# Designing a minibinder against a DUF4404 family protein

The target is a DUF4404 family protein from Pseudomonadota, or possibly one domain of it. The site is a mostly helical surface that mixes small, polar and charged side chains.

Target sequence: MLQPAEIQQRFSQIQQTVNQAEEVTRNDQGAPSDIRDCIQKIAHEMPEAQRVMQSNDQSNIIECIDRLEEMGDEVKRMCRTSQPSPQVASVVTRVHDVLSELKHQLH

Starting binder, 78 residues: EEEITPEELREYAMEFIRNYILFAAQFEGGKVTPDMVLKSLLDYALIYAPSEEEARRLYEEEKEAAIELFREIMRRAQ

Predicted starting complex, target first:
Amino acid sequence: MLQPAEIQQRFSQIQQTVNQAEEVTRNDQGAPSDIRDCIQKIAHEMPEAQRVMQSNDQSNIIECIDRLEEMGDEVKRMCRTSQPSPQVASVVTRVHDVLSELKHQLH
Amino acid sequence: EEEITPEELREYAMEFIRNYILFAAQFEGGKVTPDMVLKSLLDYALIYAPSEEEARRLYEEEKEAAIELFREIMRRAQ
């Protein structure tokens, strides 16, 4: 189980990953709208998620990362139907991977 | 309908891998491993190739190049 400081450090890196993915999908005119919308939704969850990650409530932290990772799964699945550019695909995949990694470390 | 050529698929896969590695190195403290790179190359190929057979052929042909690219980028990031 990760220590609280490690959880916060990992989540800060996740927030940076999500912010960059939002910028990439916003600035790429060819980015599929469903992918852009899903990344924006994940980004909008980040402030509340950061507050949850700073709490001592382990079950709430796990529920939060599980929900975020489900959204990461969804946006990665959208790549199969929308087939975005390599740049968009790479940031979407990194968002999924960093969420999945934290989820697995907290379980 | 336009279908991706094998050469285009290879070019796009290597562009995907470059961006995947650079993004992780720049924004995530370098938490990317060779195994993650290879899995992502295969995932990309399975999504974009016209068939699974073509995806796996791309993977086998390019996996060593992807690892060399990973090593070069991570070396520069030190």

Every structure and binding effect described here is a computed prediction, and nothing has been measured.

Target residues are marked as such, and all others belong to the binder. At the start, the binder's first helix lies across target P86, S90, T93 and R94 and reaches target T17 and Q20. Its second helix meets the stretch from target K76 to P84. Each mutant is made from, and compared with, the working design, meaning the best so far.

1. What does L46F do in the second helix? The mutant ranks about level with the working design and is not kept. Leucine only grazes target R80, and the larger phenylalanine does the same, suggesting that extra bulk finds little to hold here.

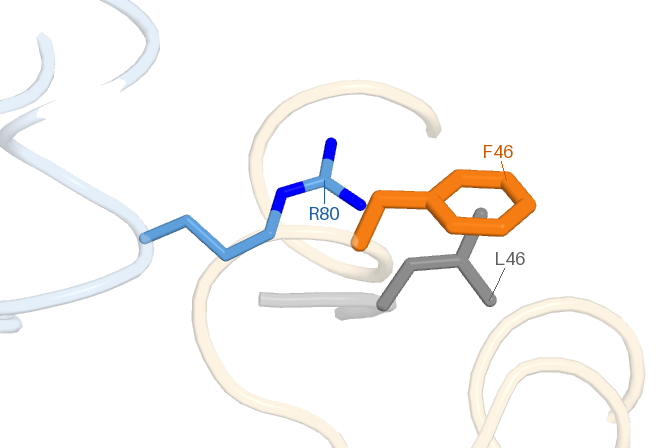
L46F beside target R80, with the old side chain gray, the new one orange and target residues blue, as in all the close-ups. The close-ups each come from a single predicted structure, whose polar contacts are dashed; a bond that most other predictions lack is treated as absent in the text.

2. How does E28P/K31S/S40A fare, with two mutations in the loop after the first helix and one in the second helix? The ranking is essentially unchanged, so the working design stays. Proline gives up E28's hydrogen bond to target T17 and salt bridge with target R94, while A40 loses a faint contact. In possible compensation, S31 removes a positive charge near target R10, and Q26 gains a hydrogen bond to target Q20.

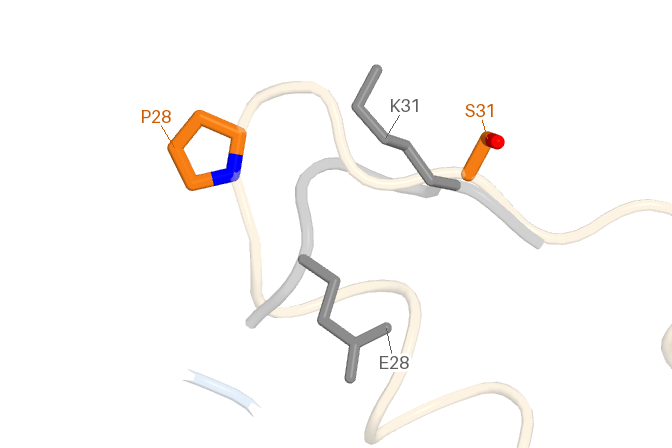
E28P and K31S, with the old binder laid onto the new pose and no target residue near enough to draw.

3. What follows from F27H, at the end of the first helix? The modelled interface improves, and this becomes the working design. Both rings rest against target Q20, and E28 loses its contact with target V98. A smaller side chain may fit better beside the glutamine, but the contacts offer no clear explanation.

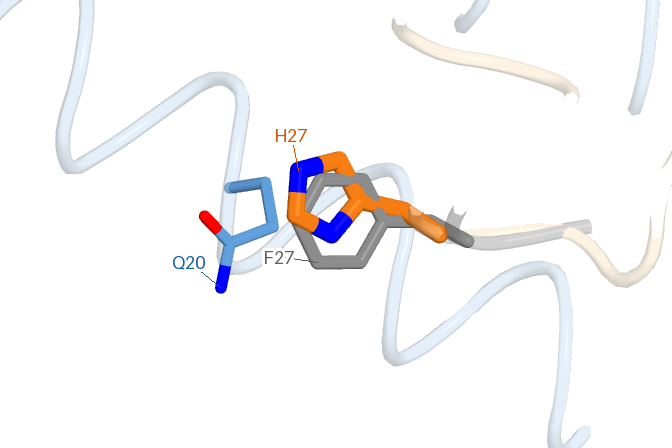
F27H next to target Q20.

4. What happens with F16Y/E28M/D43N, spread over the first helix, loop and second helix? It ranks far lower, with no reliable placement on the target. In the working design, F16 sits against target P86, A89, S90 and T93, while E28 and D43 pair with target R94 and K76. The mutant adds a hydroxyl to that ring and removes both charges, so the effects cannot be separated.

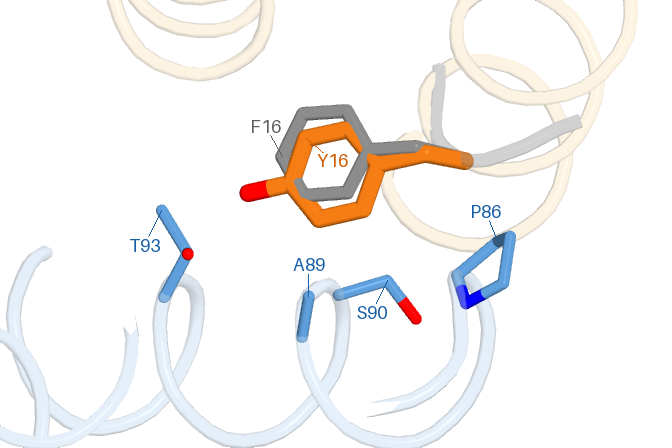
F16Y among target P86, A89, S90 and T93, with the mutant laid onto the earlier design's pose.

5. Where does E15A/M36E/L69Q rank, with one mutation in each helix? It ranks lower. A15 still touches target P86, and position 69 has no steady contact in either form. E36 replaces a lightly touching methionine with a negative charge near target E101, so repulsion is a plausible cost. A backbone hydrogen bond between K31 and target R94 also disappears.

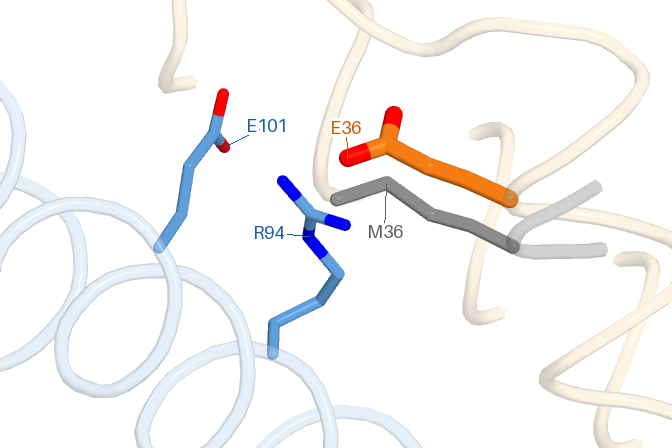
M36E near target R94 and E101.

6. What comes of N19Q/Y20L in the first helix? The pair ranks higher and is carried forward. The longer Q19 settles against target Q87, which asparagine only brushed. L20 keeps tyrosine's packing on target T93 and R94 but drops its hydrogen bonds to target R94 and D97. Elsewhere, Y48 gains a hydrogen bond to the backbone of target C79. Fit may matter more than those lost bonds, though either mutation could contribute.

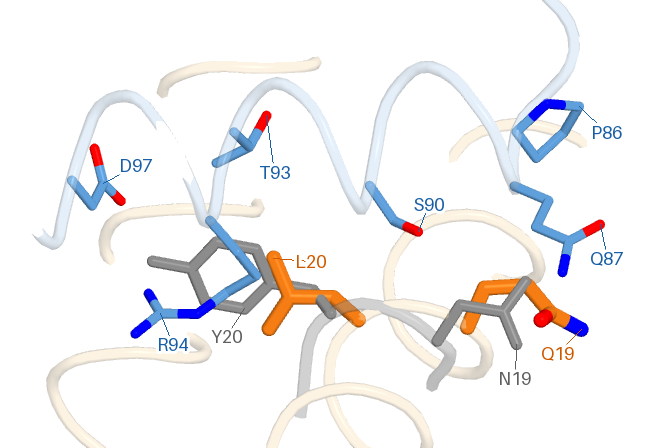
N19Q and Y20L with target P86, Q87, S90, T93, R94 and D97.

7. And E28P alone, in the loop? The modelled interface deteriorates sharply. Glutamate's hydrogen bond to target T17 and salt bridge with target R94 give way to glancing contacts, and Y48 loses its bond to target C79. Proline has no charge and restricts the backbone. Its tolerance in mutant 2 suggests that the cost depends on the surrounding residues.

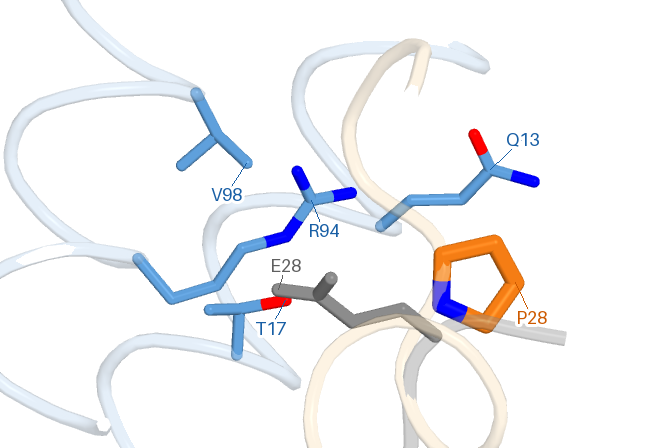
E28P with target Q13, T17, R94 and V98.

8. How does L20Y/H27I/I47M, across the first two helices, compare? It ranks much lower. Y20 regains its hydrogen bonds to target R94 and D97, and M47 extends beyond target R80 to target K76 and C79. However, I27 lies against target Q16 and T17 instead of target Q20, and E28 loses hold of target T17. This end of the binder seems to shift, though the mutant cannot show which change is responsible.

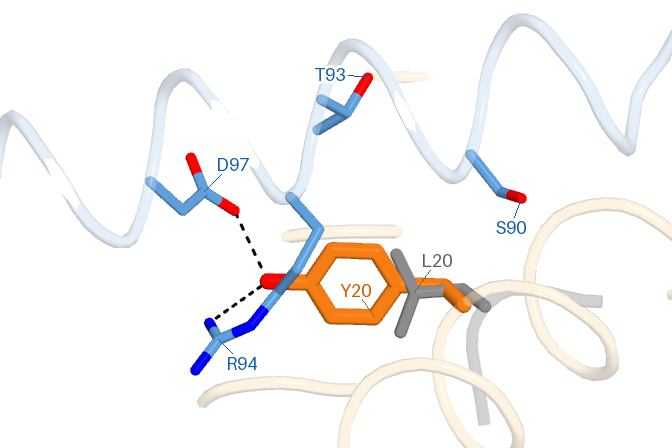
L20Y with target S90, T93, R94 and D97.

9. What is the effect of Q19A/E28P, in the first helix and loop? Again the mutant ranks far below the working design. Alanine is too short to keep glutamine's packing on target Q87, and P28 has no steady partner. Since E28P is already costly on this design, the result says little about A19.

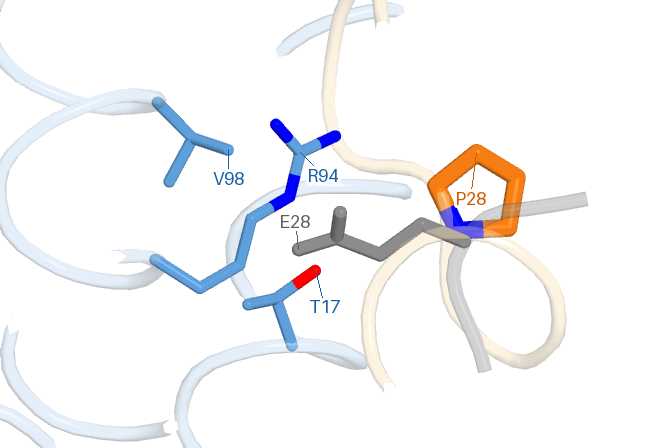
E28P with target T17, R94 and V98.

10. What about F23M/E28M, also in the first helix and loop? The modelled interface deteriorates severely, leaving no dependable pose. F23 normally bridges two parts of the target, touching target T17, Q20 and A21 on one side and target V91 and R94 on the other. Flexible methionine may replace that flat ring poorly, but E28's polar bonds are removed at the same time.

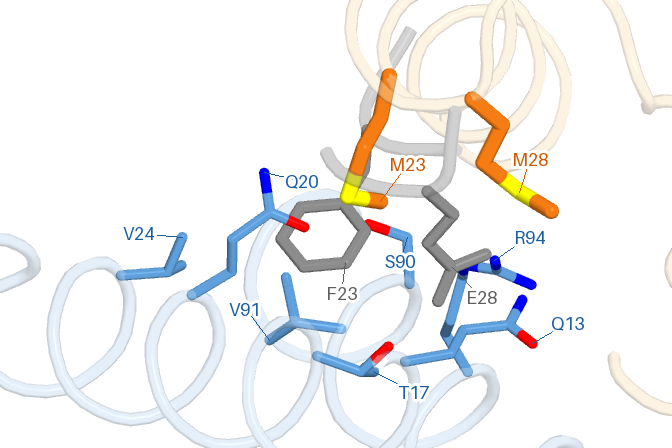
F23M and E28M with target Q13, T17, Q20, V24, S90, V91 and R94.

11. How does F16Y/F23A/K31N turn out, in the same helix and loop? It ranks far lower, and its position on the target is uncertain. K31 only skims target Q13, so the phenylalanines are the likelier cause. One gains a polar hydroxyl, and the other loses the ring that spans target T17 to R94.

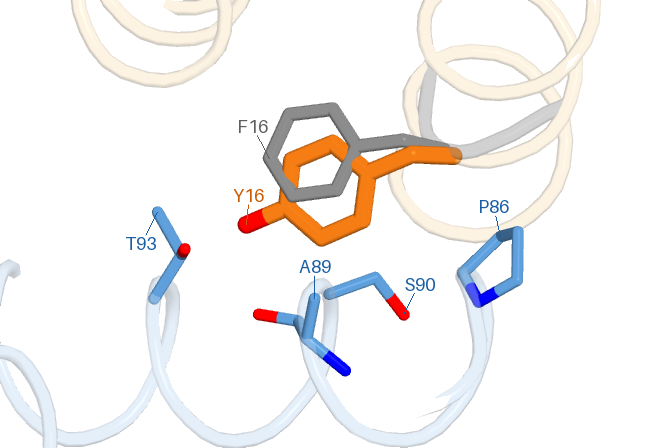
F16Y with target P86, A89, S90 and T93, the mutant laid onto the earlier design's pose.

12. What does F16N do by itself in the first helix? This mutant ranks far lower too, with no convincing pose. A small polar amide replaces the ring covering target P86, A89, S90 and T93. Those short side chains probably offer a shallow surface suited to a broad, nonpolar partner.

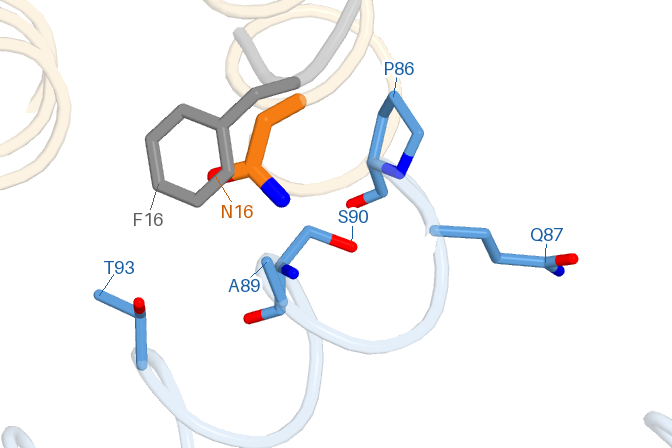
F16N with target P86, Q87, A89, S90 and T93, the mutant laid onto the earlier design's pose.

13. Does the neighbouring E15I change anything? The modelled interface deteriorates. Isoleucine packs against target P86 just as glutamate does, and Y12 joins it there, but hydrogen bonds from E28 to target T17 and from Y48 to target C79 are lost. The local contacts do not explain these distant losses.

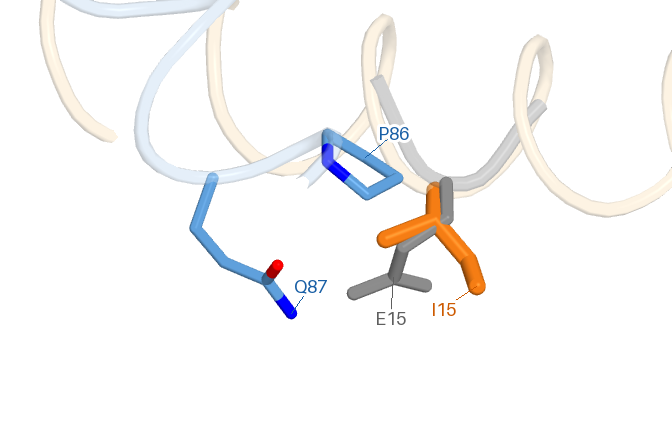
E15I beside target P86 and Q87.

14. What results from H27I/M36Q/I47M, in the first two helices? It ranks higher and becomes the working design. I27 keeps the contact with target Q20, while the longer M47 reaches target C79 as well as target R80. Q36 leaves target R94 and just brushes target E101, without a like charge. No single mutation can be credited, but two are shared with mutant 8, which casts suspicion on that mutant's Y20.

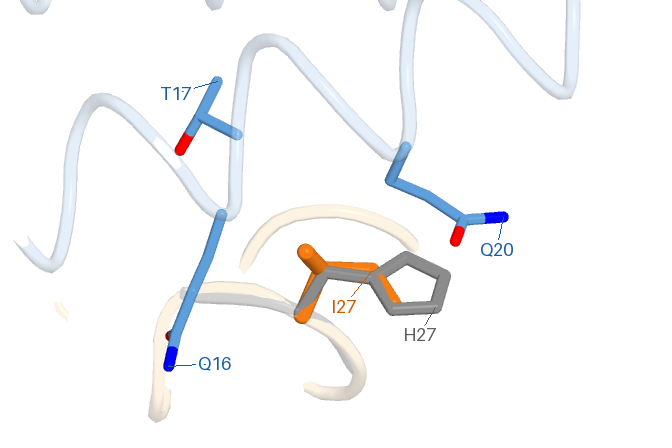
H27I with target Q16, T17 and Q20.

15. How does I27A/E28Y do, where the first helix meets the loop? The modelled interface deteriorates markedly. Alanine barely reaches target Q20, and tyrosine trades glutamate's bonds to target T17 and R94 for contacts with target Q13 and Q16. F23 also loses target T17, suggesting that the new contacts come with a poorer overall fit.

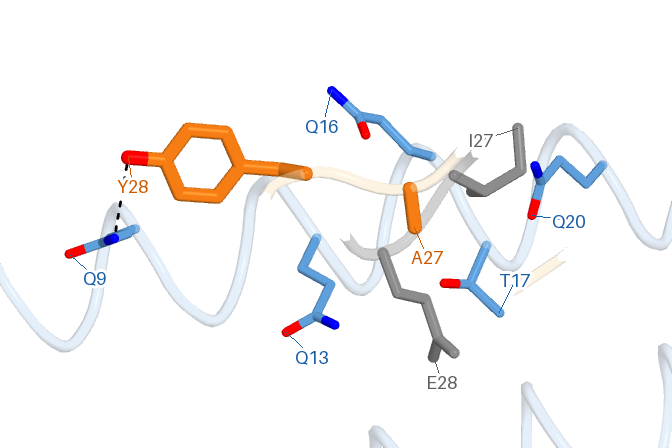
I27A and E28Y with target Q9, Q13, Q16, T17 and Q20, the old binder laid onto the new pose.

16. What does L20Y do alone in the first helix? It ranks far lower. Tyrosine still packs on target T93 and R94 and adds hydrogen bonds to target R94 and D97, yet E28 no longer packs against that arginine. The larger ring may disturb the arrangement around it. With mutants 6 and 8, this shows that extra hydrogen bonds need not improve predicted binding.

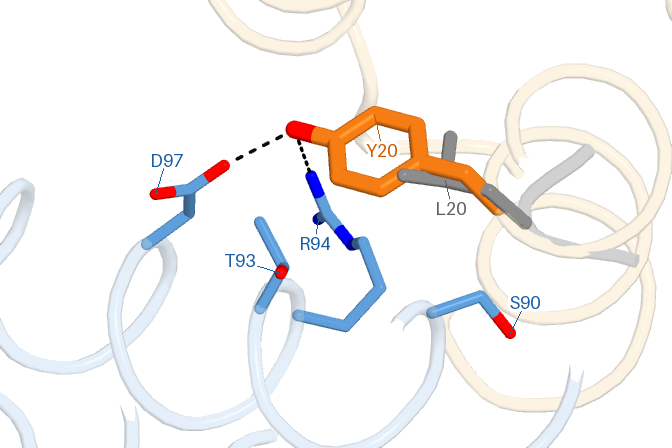
L20Y among target S90, T93, R94 and D97.

17. What happens when that helix carries L20F/I27E? The mutant falls far down the ranking. F20 retains the packing on target T93 and R94, and E27 forms hydrogen bonds to target Q13 and T17 and a salt bridge with target R94. Meanwhile, F16 loses target P86, and F23 loses target T17 and Q20. Either mutation might pull these rings out of place.

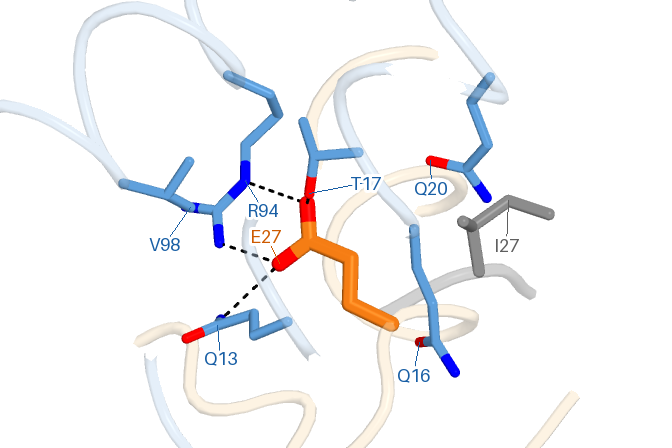
I27E with target Q13, Q16, T17, Q20, R94 and V98.

18. Where does E28R/S40N land, in the loop and second helix? The ranking hardly moves, and the working design is retained. Arginine gives up the bonds to target T17 and R94 and only grazes target Q13 and Q16. N40 gains a hydrogen bond to target D97, which serine scarcely touched. That may offset the loss, although neither mutation is tested alone.

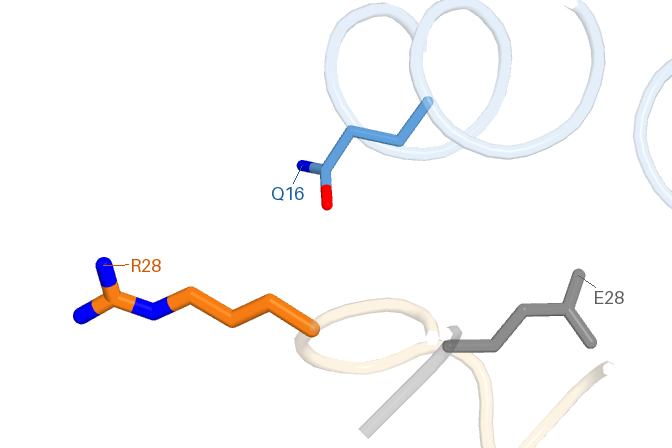
E28R near target Q16, with the old binder laid onto the new pose.

The best design overall is mutant 14, which carries N19Q/Y20L/F27I/M36Q/I47M relative to the start. It ranks far higher than the starting binder, and its interface is predicted with confidence.

Final binder: EEEITPEELREYAMEFIRQLILFAAQIEGGKVTPDQVLKSLLDYALMYAPSEEEARRLYEEEKEAAIELFREIMRRAQ

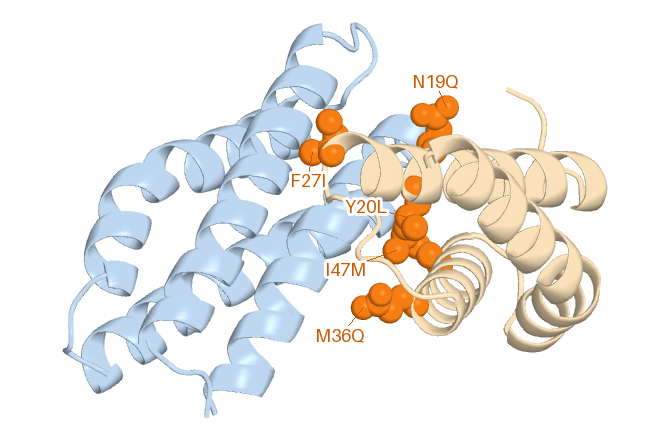
The whole final complex, with the target pale blue, the binder pale orange and side chains that differ from the start as orange spheres.

The predictions favor a nonpolar core on the first helix: F16 over target P86, A89, S90 and T93, L20 against target T93 and R94, and F23 between target T17, Q20, V91 and R94. The evidence is direct for positions 16 and 20, whereas F23 is only changed in combinations.

Around this core, the favored design places Q19 on target Q87, a medium-sized I27 on target Q20, and E15 beside target P86. E28, bonded to target T17 and R94, is the safest choice in the loop, although two combinations do about as well without it. On the second helix, D43 pairs with target K76, M47 covers target C79 and R80, and Y48 bonds to the backbone of target C79.

The predictions argue against a small polar residue at 16, tyrosine at 20, isoleucine at 15 and proline alone at 28. More tentatively, they disfavor tyrosine at 16, phenylalanine at 20, loss of the ring at 23, alanine or glutamate at 27, and a negative charge at 36 near target E101. New polar bonds appear to be a poor trade when they disturb the core's packing.